# Fitting a nanobody to a phage tape measure protein

A methionine lies among the oily side chains of a helix, with a glutamate two turns before it and a lysine one turn after. This mixed surface belongs to the target, the tail tape measure protein of a Staphylococcus aureus phage, possibly represented here by one domain. The binder is a nanobody of 121 residues.

Target sequence: TGATGGELKKLQNSFKDVYGNFPADAETVGGVLGEVNTRLGFTGKELESATESFLKFSHITGSEVVQAVQLITRAMGVSGIESDEYKILLDMVAKAAQARGISFDTLADSITKY

Starting nanobody: QVQLVESGGGSVQAGGSLRLSCAASGYNSIILLIAWFRQAPGKGDERVAVIFTDTGTTNYADSVKGRFTISQDNAKNTVYLQMNSLKPEDTALYYCASLTLDPLFRLHPNWGQGTQVTVSS

Co-folded model of the target and the binder:
């Protein structure tokens, strides 16, 4: 993540908060938290909220959590989605998967930039 | 799969209004969002407005906030961009883009060919 000493402690606190509140193993929580911090630059409560959103998305869709973060981040860039709009996208995709009874094993790549 | 067709472009004097339409087809996919982009000569693309189709949530570029309105007509699978108080700086090729989810849950960006808007002073 490239975190410094004070930033590392803040990340460790965010990890403890998510891990204590979400039923996923420590390796999964730490991996998602690290990817969200690195790719989106979130910290603190924003990081915790985003991490939980991606963990929930991965659980519902069956997708690999790190791949889901990477694919969603690419889709945001291609479609011009702002960093505060990602939850809307995640919720819509998860809802579509639940409505159709489809477990989504792998997110397809965003094929190209426009 | 999903095809986007823009219409409504044209020439107008400054202070005028135009309404652009983006008609989407390709019924085996879920449209997650539709956005309007513009490309002015010598400049990069700018996202002008976006609508997330499920909730109707919208967002706008600062340069058009208060002047442009994006809306949707679910019955026609069409998204509109109402452009009021047009300025010469709004002159650009306007195109819509979508992010769709196909039946295999693959994410697809799609783009229309665009419609020209020219605003004369």
């Amino acid at each position: 993540t490239g975190a410094t000493g004070g930033e590392l402690k803040k990340l460790q606190n965010s990890f403890k908060d998510v891990y204590g509140n979400f039923p996923a193993d420590a390796e999964t929580v730490g991996g998602v938290l690290g990817e969200v911090n690195t790719r989106l630059g979130f910290t603190g409560k924003e990081l915790e909220s985003a991490t939980e959103s991606f963990l929930k998305f991965s659980h519902i869709t069956g997708s690999e959590v790190v791949q889901a973060v990477q694919l969603i981040t690419r889709a945001m860039g291609v479609s011009g989605i702002e960093s505060d709009e990602y939850k809307i996208l995640l919720d819509m995709v998860a809802k579509a998967a639940q409505a159709r009874g489809i477990s989504f094993d792998t997110l397809a790549d965003s094929i190209t930039k426009y | 799969q999903v095809q986007l067709v823009e219409s409504g472009g044209g020439s107008v004097q400054a202070g005028g209004s135009l309404r652009l339409s983006c008609a989407a087809s390709g019924y085996n996919s879920i449209i997650l969002l539709i956005a309007w982009f513009r490309q002015a000569p010598g400049k990069g693309d700018e996202r002008v407005a976006v609508i997330f189709t499920d909730t109707g949530t919208t967002n706008y570029a600062d340069s058009v906030k208060g002047r442009f309105t994006i809306s949707q007509d679910n019955a026609k699978n069409t998204v509109y961009l109402q452009m009021n108080s047009l300025k010469p700086e709004d002159t650009a090729l306007y195109y819509c883009a979508s992010l769709t989810l196909d039946p295999l849950f693959r994410l697809h960006p799609n783009w229309g060919q665009g419609t020209q808007v020219t605003v004369s002073s």

Nothing is measured in a laboratory: the structures are predicted, and a computed score decides each effect. Residues are numbered sequentially along each chain, without an antibody numbering scheme.

At the outset, the nanobody's CDR1 and CDR2 loops meet the target's M92 and its neighbors, while CDR3 reaches from V78 to K113. Framework residue R47 forms salt bridges with the target's E82 and E85. Each variant is built on the current lead, the best design so far, and compared with it.

## 1. Positions 59 and 101

The first variant changes N to S at position 59 in CDR2 and L to M at position 101 in CDR3. N59 hydrogen-bonds to the target's E85, and L101 grazes its V93 and A96.

Computed binding goes down, and no reliable pose emerges. Serine may be too short to reach the glutamate, but the two mutations cannot be judged separately.

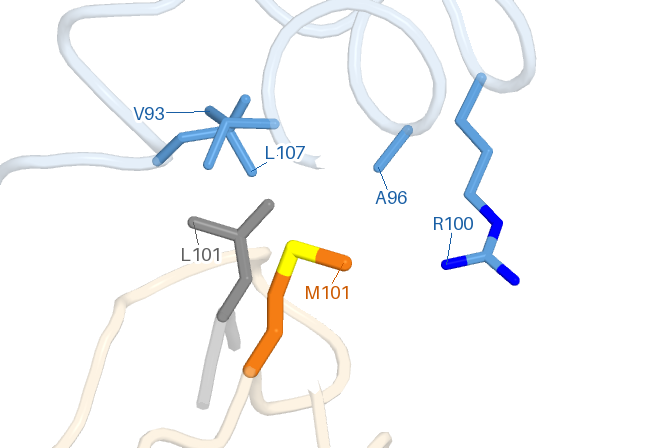
L to M at position 101 near target V93, A96 and R100, with the old side chain gray, the new one orange and the target blue. In every panel, a dashed line is a polar contact in that particular model; the text goes by what most predictions agree on, which may be fewer bonds.

## 2. Positions 52 and 57

Two CDR2 mutations come together: F to V at position 52 and T to R at position 57. F52 rests on the target's E85, I88 and M92, and T57 also touches I88.

The pair is predicted to weaken binding, leaving the nanobody's placement uncertain. Valine covers less surface than a ring, and arginine brings charge to a nonpolar contact; either could be responsible.

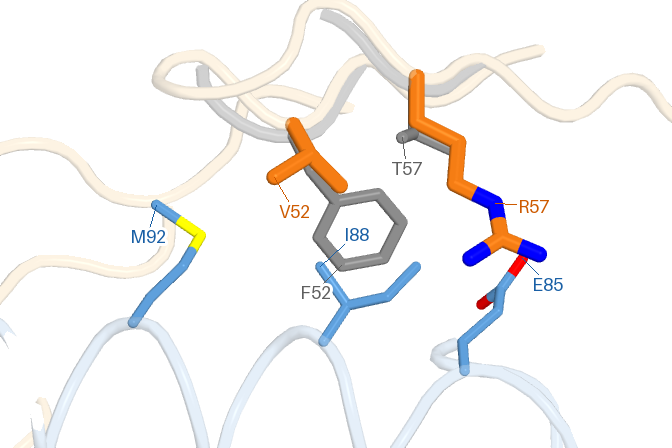
F to V at position 52 and T to R at position 57, overlaid on the lead's pose beside target E85, I88 and M92.

## 3. Position 54

Next comes D to I at position 54 in CDR2. The aspartate lies against the target's M92 and forms a salt bridge with K95.

This variant is inferior by the score and has no dependable pose. Isoleucine might suit the methionine, but it cannot pair with the lysine, which is the likely cost.

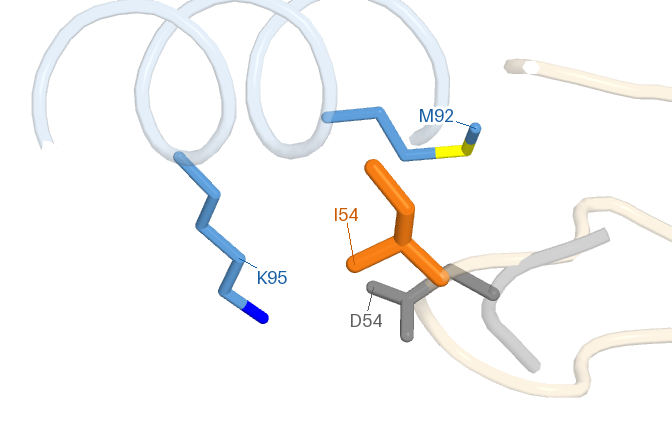
D to I at position 54, beside target M92 and K95.

## 4. Position 109

The mutation is P to Y at position 109, where CDR3 touches the target's V78.

Computed binding is essentially unchanged. Tyrosine keeps that contact and adds the target's S79, so there seems to be room for a ring without any clear benefit. The starting design remains the lead.

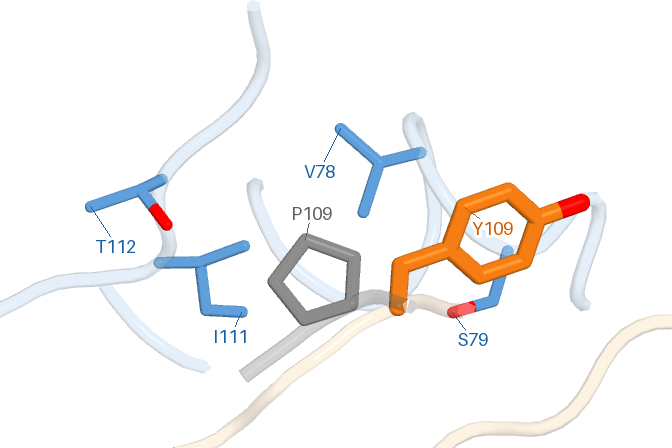
P to Y at position 109, near target V78, S79, I111 and T112.

## 5. Position 105

This variant changes F to M at position 105 in CDR3. The phenylalanine sits against the target's A96, A97, R100 and I102.

It is predicted to bind more tightly and becomes the current lead. Methionine keeps the two alanines and the isoleucine, and trades R100 for the target's L107. Elsewhere, the nanobody's D102 gains a backbone hydrogen bond with target R100, while its L32 loses touch with target L89. A flexible chain may fit this nonpolar recess better than a rigid ring, letting the loop resettle.

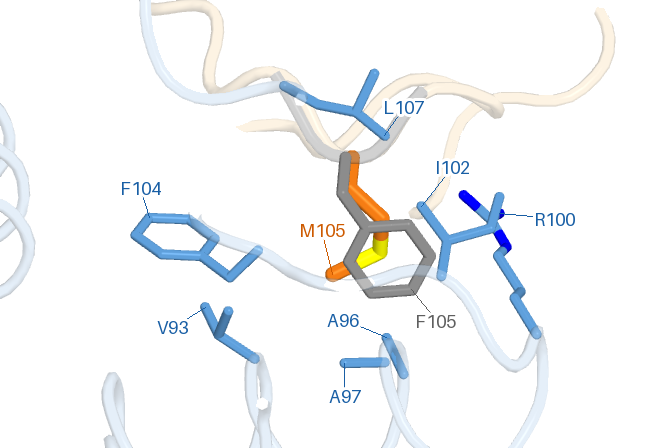
F to M at position 105, among target A96, A97, R100, I102 and L107.

## 6. Position 104

One residue earlier in CDR3, the mutation is L to S at position 104. The leucine only brushes the target's R100.

Computed binding goes down, even though the serine makes a backbone hydrogen bond with target T106. The contacts do not explain the decline, and they show that a new hydrogen bond need not improve a design.

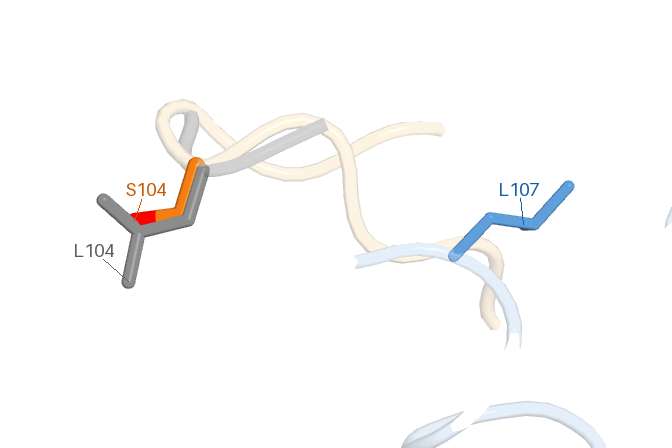
L to S at position 104, near the target's L107.

## 7. Position 54

Here the change is D to Y at position 54, replacing the aspartate that touches the target's M92 and pairs with K95.

The variant is predicted to bind much more weakly, and its pose is unresolved. Like isoleucine, tyrosine lacks the negative charge, and its bulk may add a further penalty.

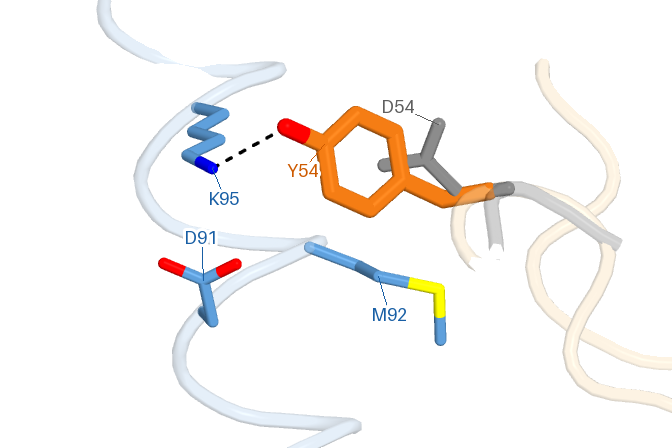
D to Y at position 54, near target D91, M92 and K95.

## 8. Position 102

CDR3 receives D to Q at position 102. The aspartate's contact is the backbone hydrogen bond with the target's R100.

Computed binding falls sharply, with no trustworthy placement on the target. A backbone bond alone does not account for such sensitivity. The short acidic side chain may help shape the loop or complement the arginine's charge.

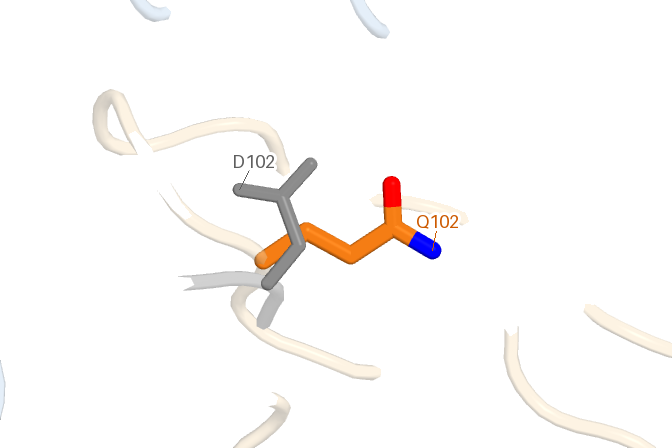
D to Q at position 102, with no target residue close enough to be drawn.

## 9. Positions 54 and 103

This variant combines D to E at position 54 with P to Y at position 103. D54 contacts the target's M92 and K95, while P103 in CDR3 lightly touches its R100 and I102.

The result is far inferior by the score, and no convincing pose is found. Glutamate keeps the charge but may overreach, while removing proline may loosen the loop. The pairing leaves open whether glutamate alone would be tolerated.

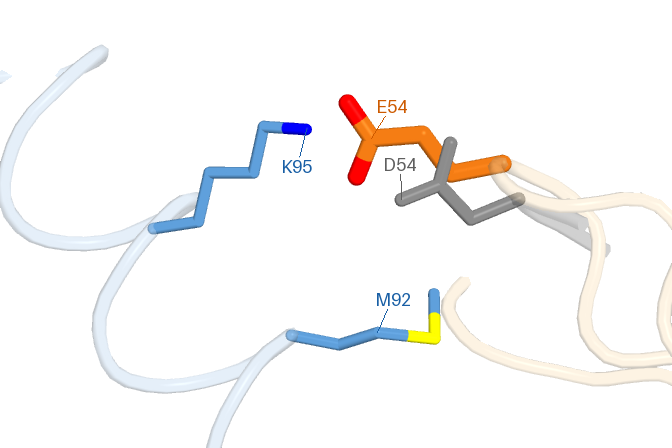
D to E at position 54, beside target M92 and K95.

## 10. Position 99

Near the start of CDR3, the mutation is L to W at position 99. The leucine nestles among the target's A75, S79 and L89.

The change is predicted to weaken binding and gives no reliable pose. Tryptophan is probably too large for the space between these helices.

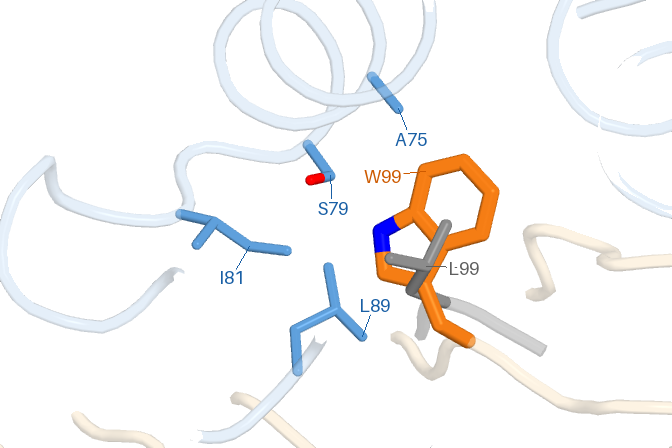
L to W at position 99, among target A75, S79, I81 and L89.

## 11. Position 107

The variant carries L to F at position 107 in CDR3. This leucine touches the target's I111 and makes a backbone hydrogen bond with S110, both on a strand.

Computed binding goes up, and the variant takes over as the current lead. Phenylalanine retains both contacts and also reaches the target's helical I72, A75 and V93. The larger ring probably fills a hydrophobic pocket that leucine leaves partly empty.

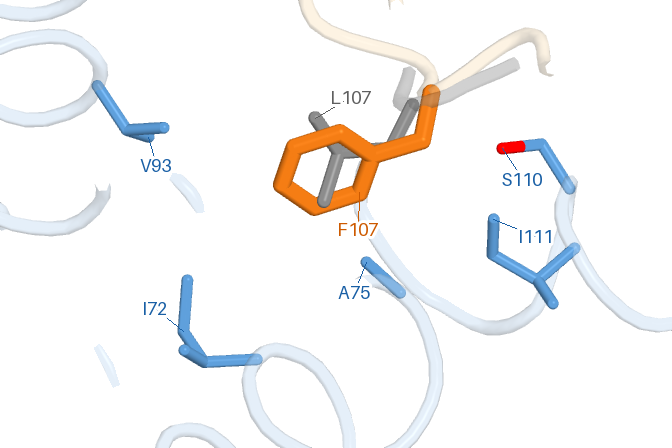
L to F at position 107, among target I72, A75, V93, S110 and I111.

## 12. Positions 104 and 109

The mutations are L to G at position 104 and P to Y at position 109. In the current lead, L104 has no persistent contact, and P109 touches the target's V78 and Y114.

Together they are predicted to bind more weakly. Glycine skims the target's R100, T106 and L107, while tyrosine lies on V78 and S79 and hydrogen-bonds to the V78 backbone. The nanobody's L33, R47 and F52 also gain contacts, so lost contact is a poor explanation. Since tyrosine was neutral earlier, added loop flexibility from glycine is plausible, though unproven.

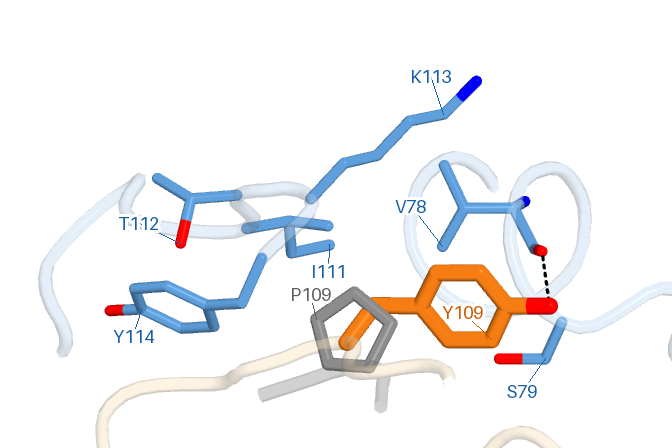
P to Y at position 109, near target V78, S79, T112 and Y114.

## 13. Position 107

A single hydroxyl is added by F to Y at position 107. The phenylalanine contacts the target's I72, A75, V93 and I111, with a backbone hydrogen bond to S110.

Computed binding drops steeply, and the pose becomes uncertain. The likely reason is that a close-fitting oily pocket offers the hydroxyl neither room nor a good hydrogen-bond partner.

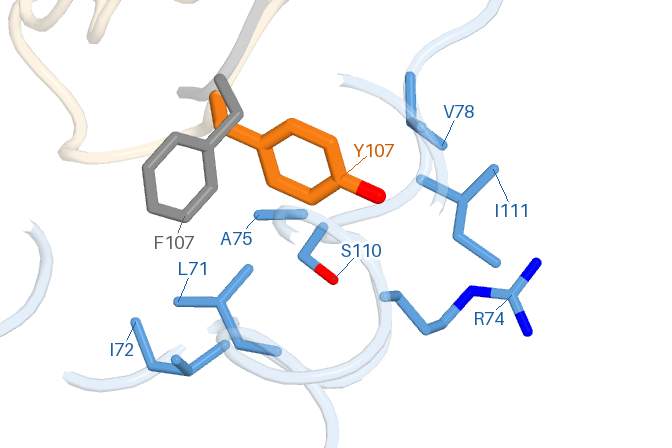
F to Y at position 107, near target L71, I72, A75 and I111.

## 14. Positions 54 and 105

This variant joins D to W at position 54 with M to I at position 105. D54 meets the target's M92 and K95, and M105 lies against its A96, A97, I102 and L107.

The combination is predicted to weaken binding greatly, without a credible pose. Losing the salt bridge fits the earlier results at position 54. Branched isoleucine may also fit poorly, but its share is unknown.

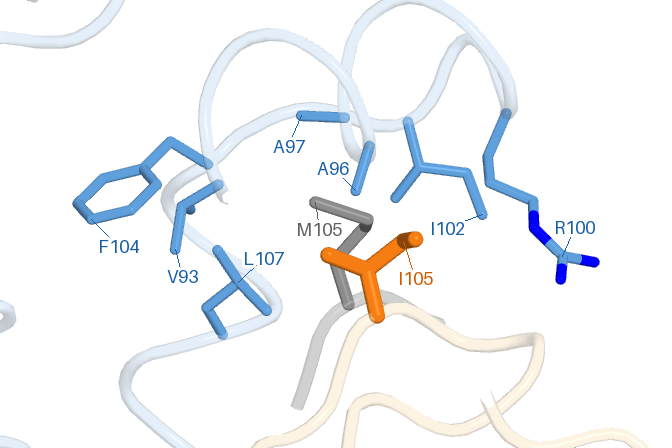
M to I at position 105, among target A96, A97, I102 and L107.

## 15. Positions 52 and 106

The changes are F to H at position 52 and R to L at position 106. F52 now rests on the target's E85 and I88, and R106 in CDR3 touches its S110.

By the score this variant is far inferior, and it cannot be placed with confidence. Histidine is a more polar cover for the isoleucine, while leucine removes a charge from the loop. Either mutation, or both, may matter.

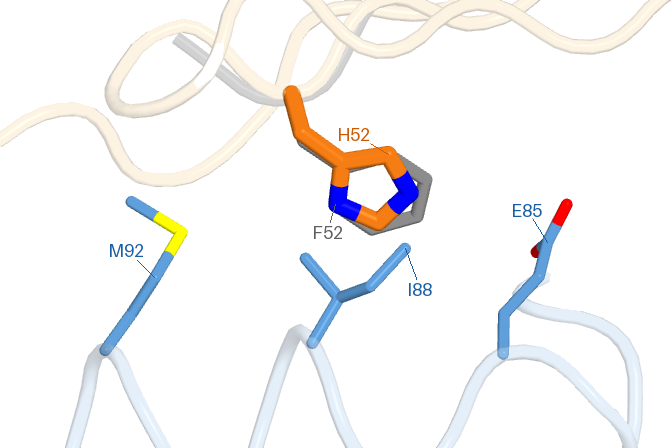
F to H at position 52, overlaid on the lead's pose beside target E85, I88 and M92.

## 16. Positions 99 and 108

CDR3 takes L to S at position 99 and H to N at position 108. L99 here touches the target's S79, and H108 has no lasting contact.

Computed binding goes down heavily, and no dependable pose remains. Alongside the tryptophan result, this suggests that position 99 suits a medium-sized nonpolar residue, although the asparagine may contribute to the loss.

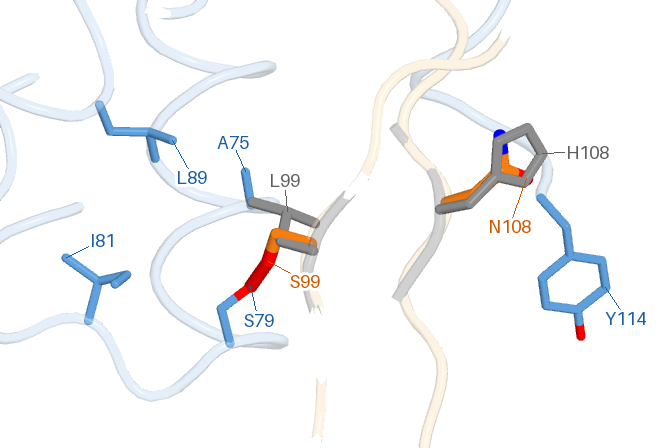
L to S at position 99 and H to N at position 108, with target A75, S79, L89 and Y114.

## 17. Positions 52 and 109

This variant pairs F to Y at position 52 with P to V at position 109. F52 contacts the target's E85 and I88, and P109 its V78 and Y114.

The pair is predicted to weaken binding. Yet tyrosine hydrogen-bonds to target E85 and touches E85, I88 and M92, while valine keeps V78 and forms a backbone-to-backbone hydrogen bond with target T112. Apart from the lost touch on Y114, the contacts offer no explanation.

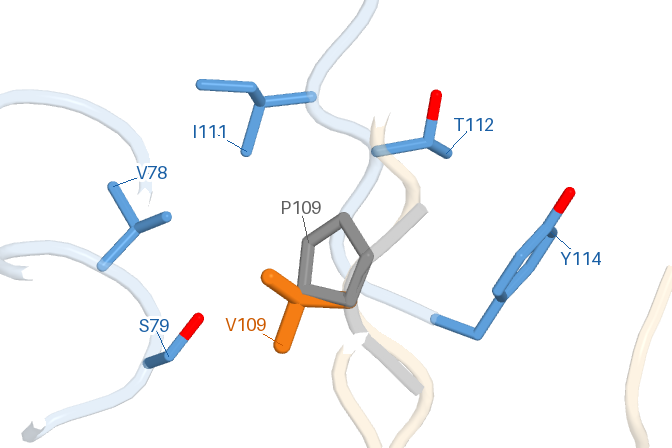
P to V at position 109, near target V78, S79, T112 and Y114.

## 18. Positions 104 and 105

Adjacent residues change: L to H at position 104 and M to W at position 105. L104 makes no steady contact, whereas M105 meets the target's A96, A97, I102 and L107.

The variant is predicted to bind far more weakly. Histidine finds no regular partner, and tryptophan touches the target's V93, A96, A97, I102 and F104. The big ring may strain a recess that preferred methionine to phenylalanine, but the other substitutions at position 104 also accompanied declines.

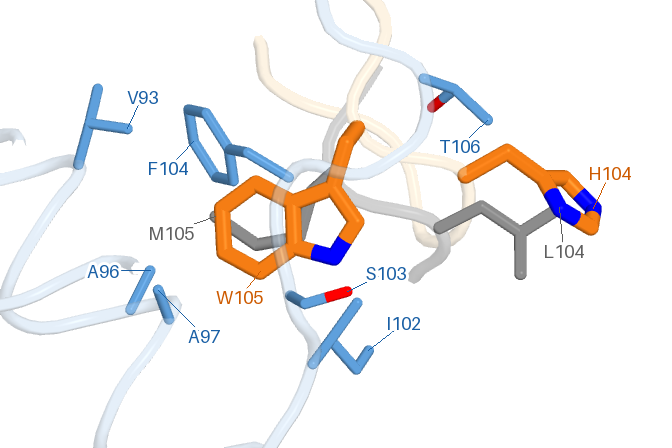
L to H at position 104 and M to W at position 105, near target V93, A96, I102 and F104.

## 19. Positions 33 and 109

The mutations are L to S at position 33 in CDR1 and P to Y at position 109. L33 leans on the target's I81, and P109 on its V78 and Y114.

This variant is superior by the score and becomes the current lead. Serine only grazes target I81. Tyrosine covers target V78 and S79, and its backbone hydrogen-bonds to those of T112 and Y114. The nanobody's Q1 also hydrogen-bonds to target Y114, and its L32 regains target L89.

Unlike proline, tyrosine has a backbone NH to offer the target strand, and the smaller serine may let the nanobody settle closer. Because tyrosine alone was neutral in an earlier design and serine is never tried alone, the gain belongs to the pair.

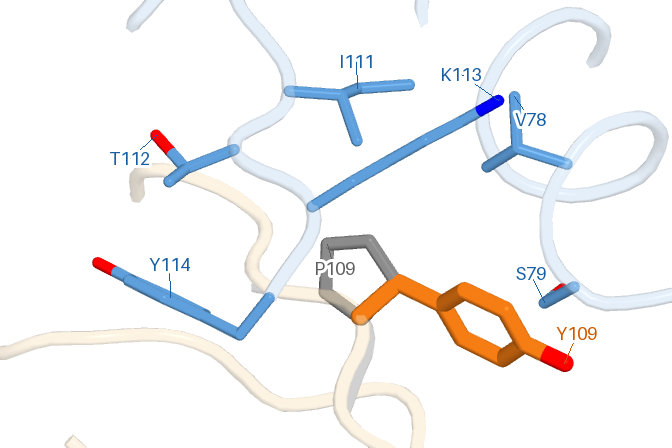
P to Y at position 109, beside target V78, S79, T112 and Y114.

## What the target asks of a binder

The best design is variant 19, carrying L to S at position 33, F to M at position 105, L to F at position 107 and P to Y at position 109. It is far superior to the start by the score, although its predicted interface is only moderately confident.

Final nanobody: QVQLVESGGGSVQAGGSLRLSCAASGYNSIILSIAWFRQAPGKGDERVAVIFTDTGTTNYADSVKGRFTISQDNAKNTVYLQMNSLKPEDTALYYCASLTLDPLMRFHYNWGQGTQVTVSS

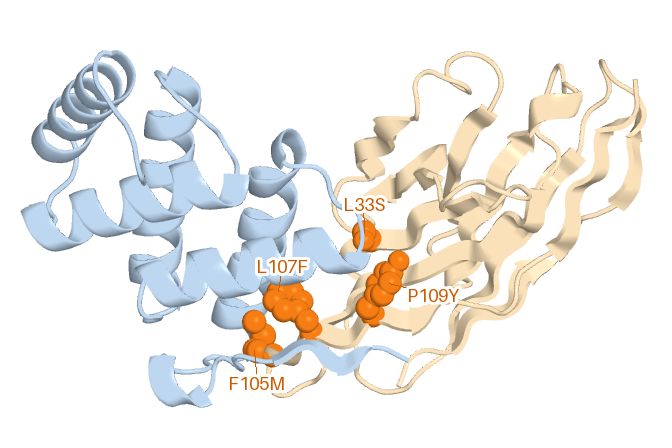
The final complex, with the target pale blue, the nanobody pale orange and the side chains changed from the start as orange spheres.

The predictions favor closely fitted nonpolar side chains in CDR3. Phenylalanine at position 107 fills the pocket of target L71, I72, A75, V93 and I111. Flexible methionine at 105 suits target A96, A97 and I102, and leucine at 99 fits against target A75, S79 and L89. Tyrosine at 109, together with serine at 33, is favored in a pose where CDR3 pairs its backbone with target T112 and Y114.

Around this core, the predictions favor keeping aspartate at 54 for target K95 and at 102 near target R100. The nanobody's F52 covers target I88, and its R47 and N59 engage target E85, though none of the three is tested alone.

The predictions argue against a hydroxyl on the ring at 107, tryptophan at 99, uncharged replacements at 54, glutamine at 102 and serine at 104. Extra contacts are an unreliable guide here, since several variants gain them while computed binding falls.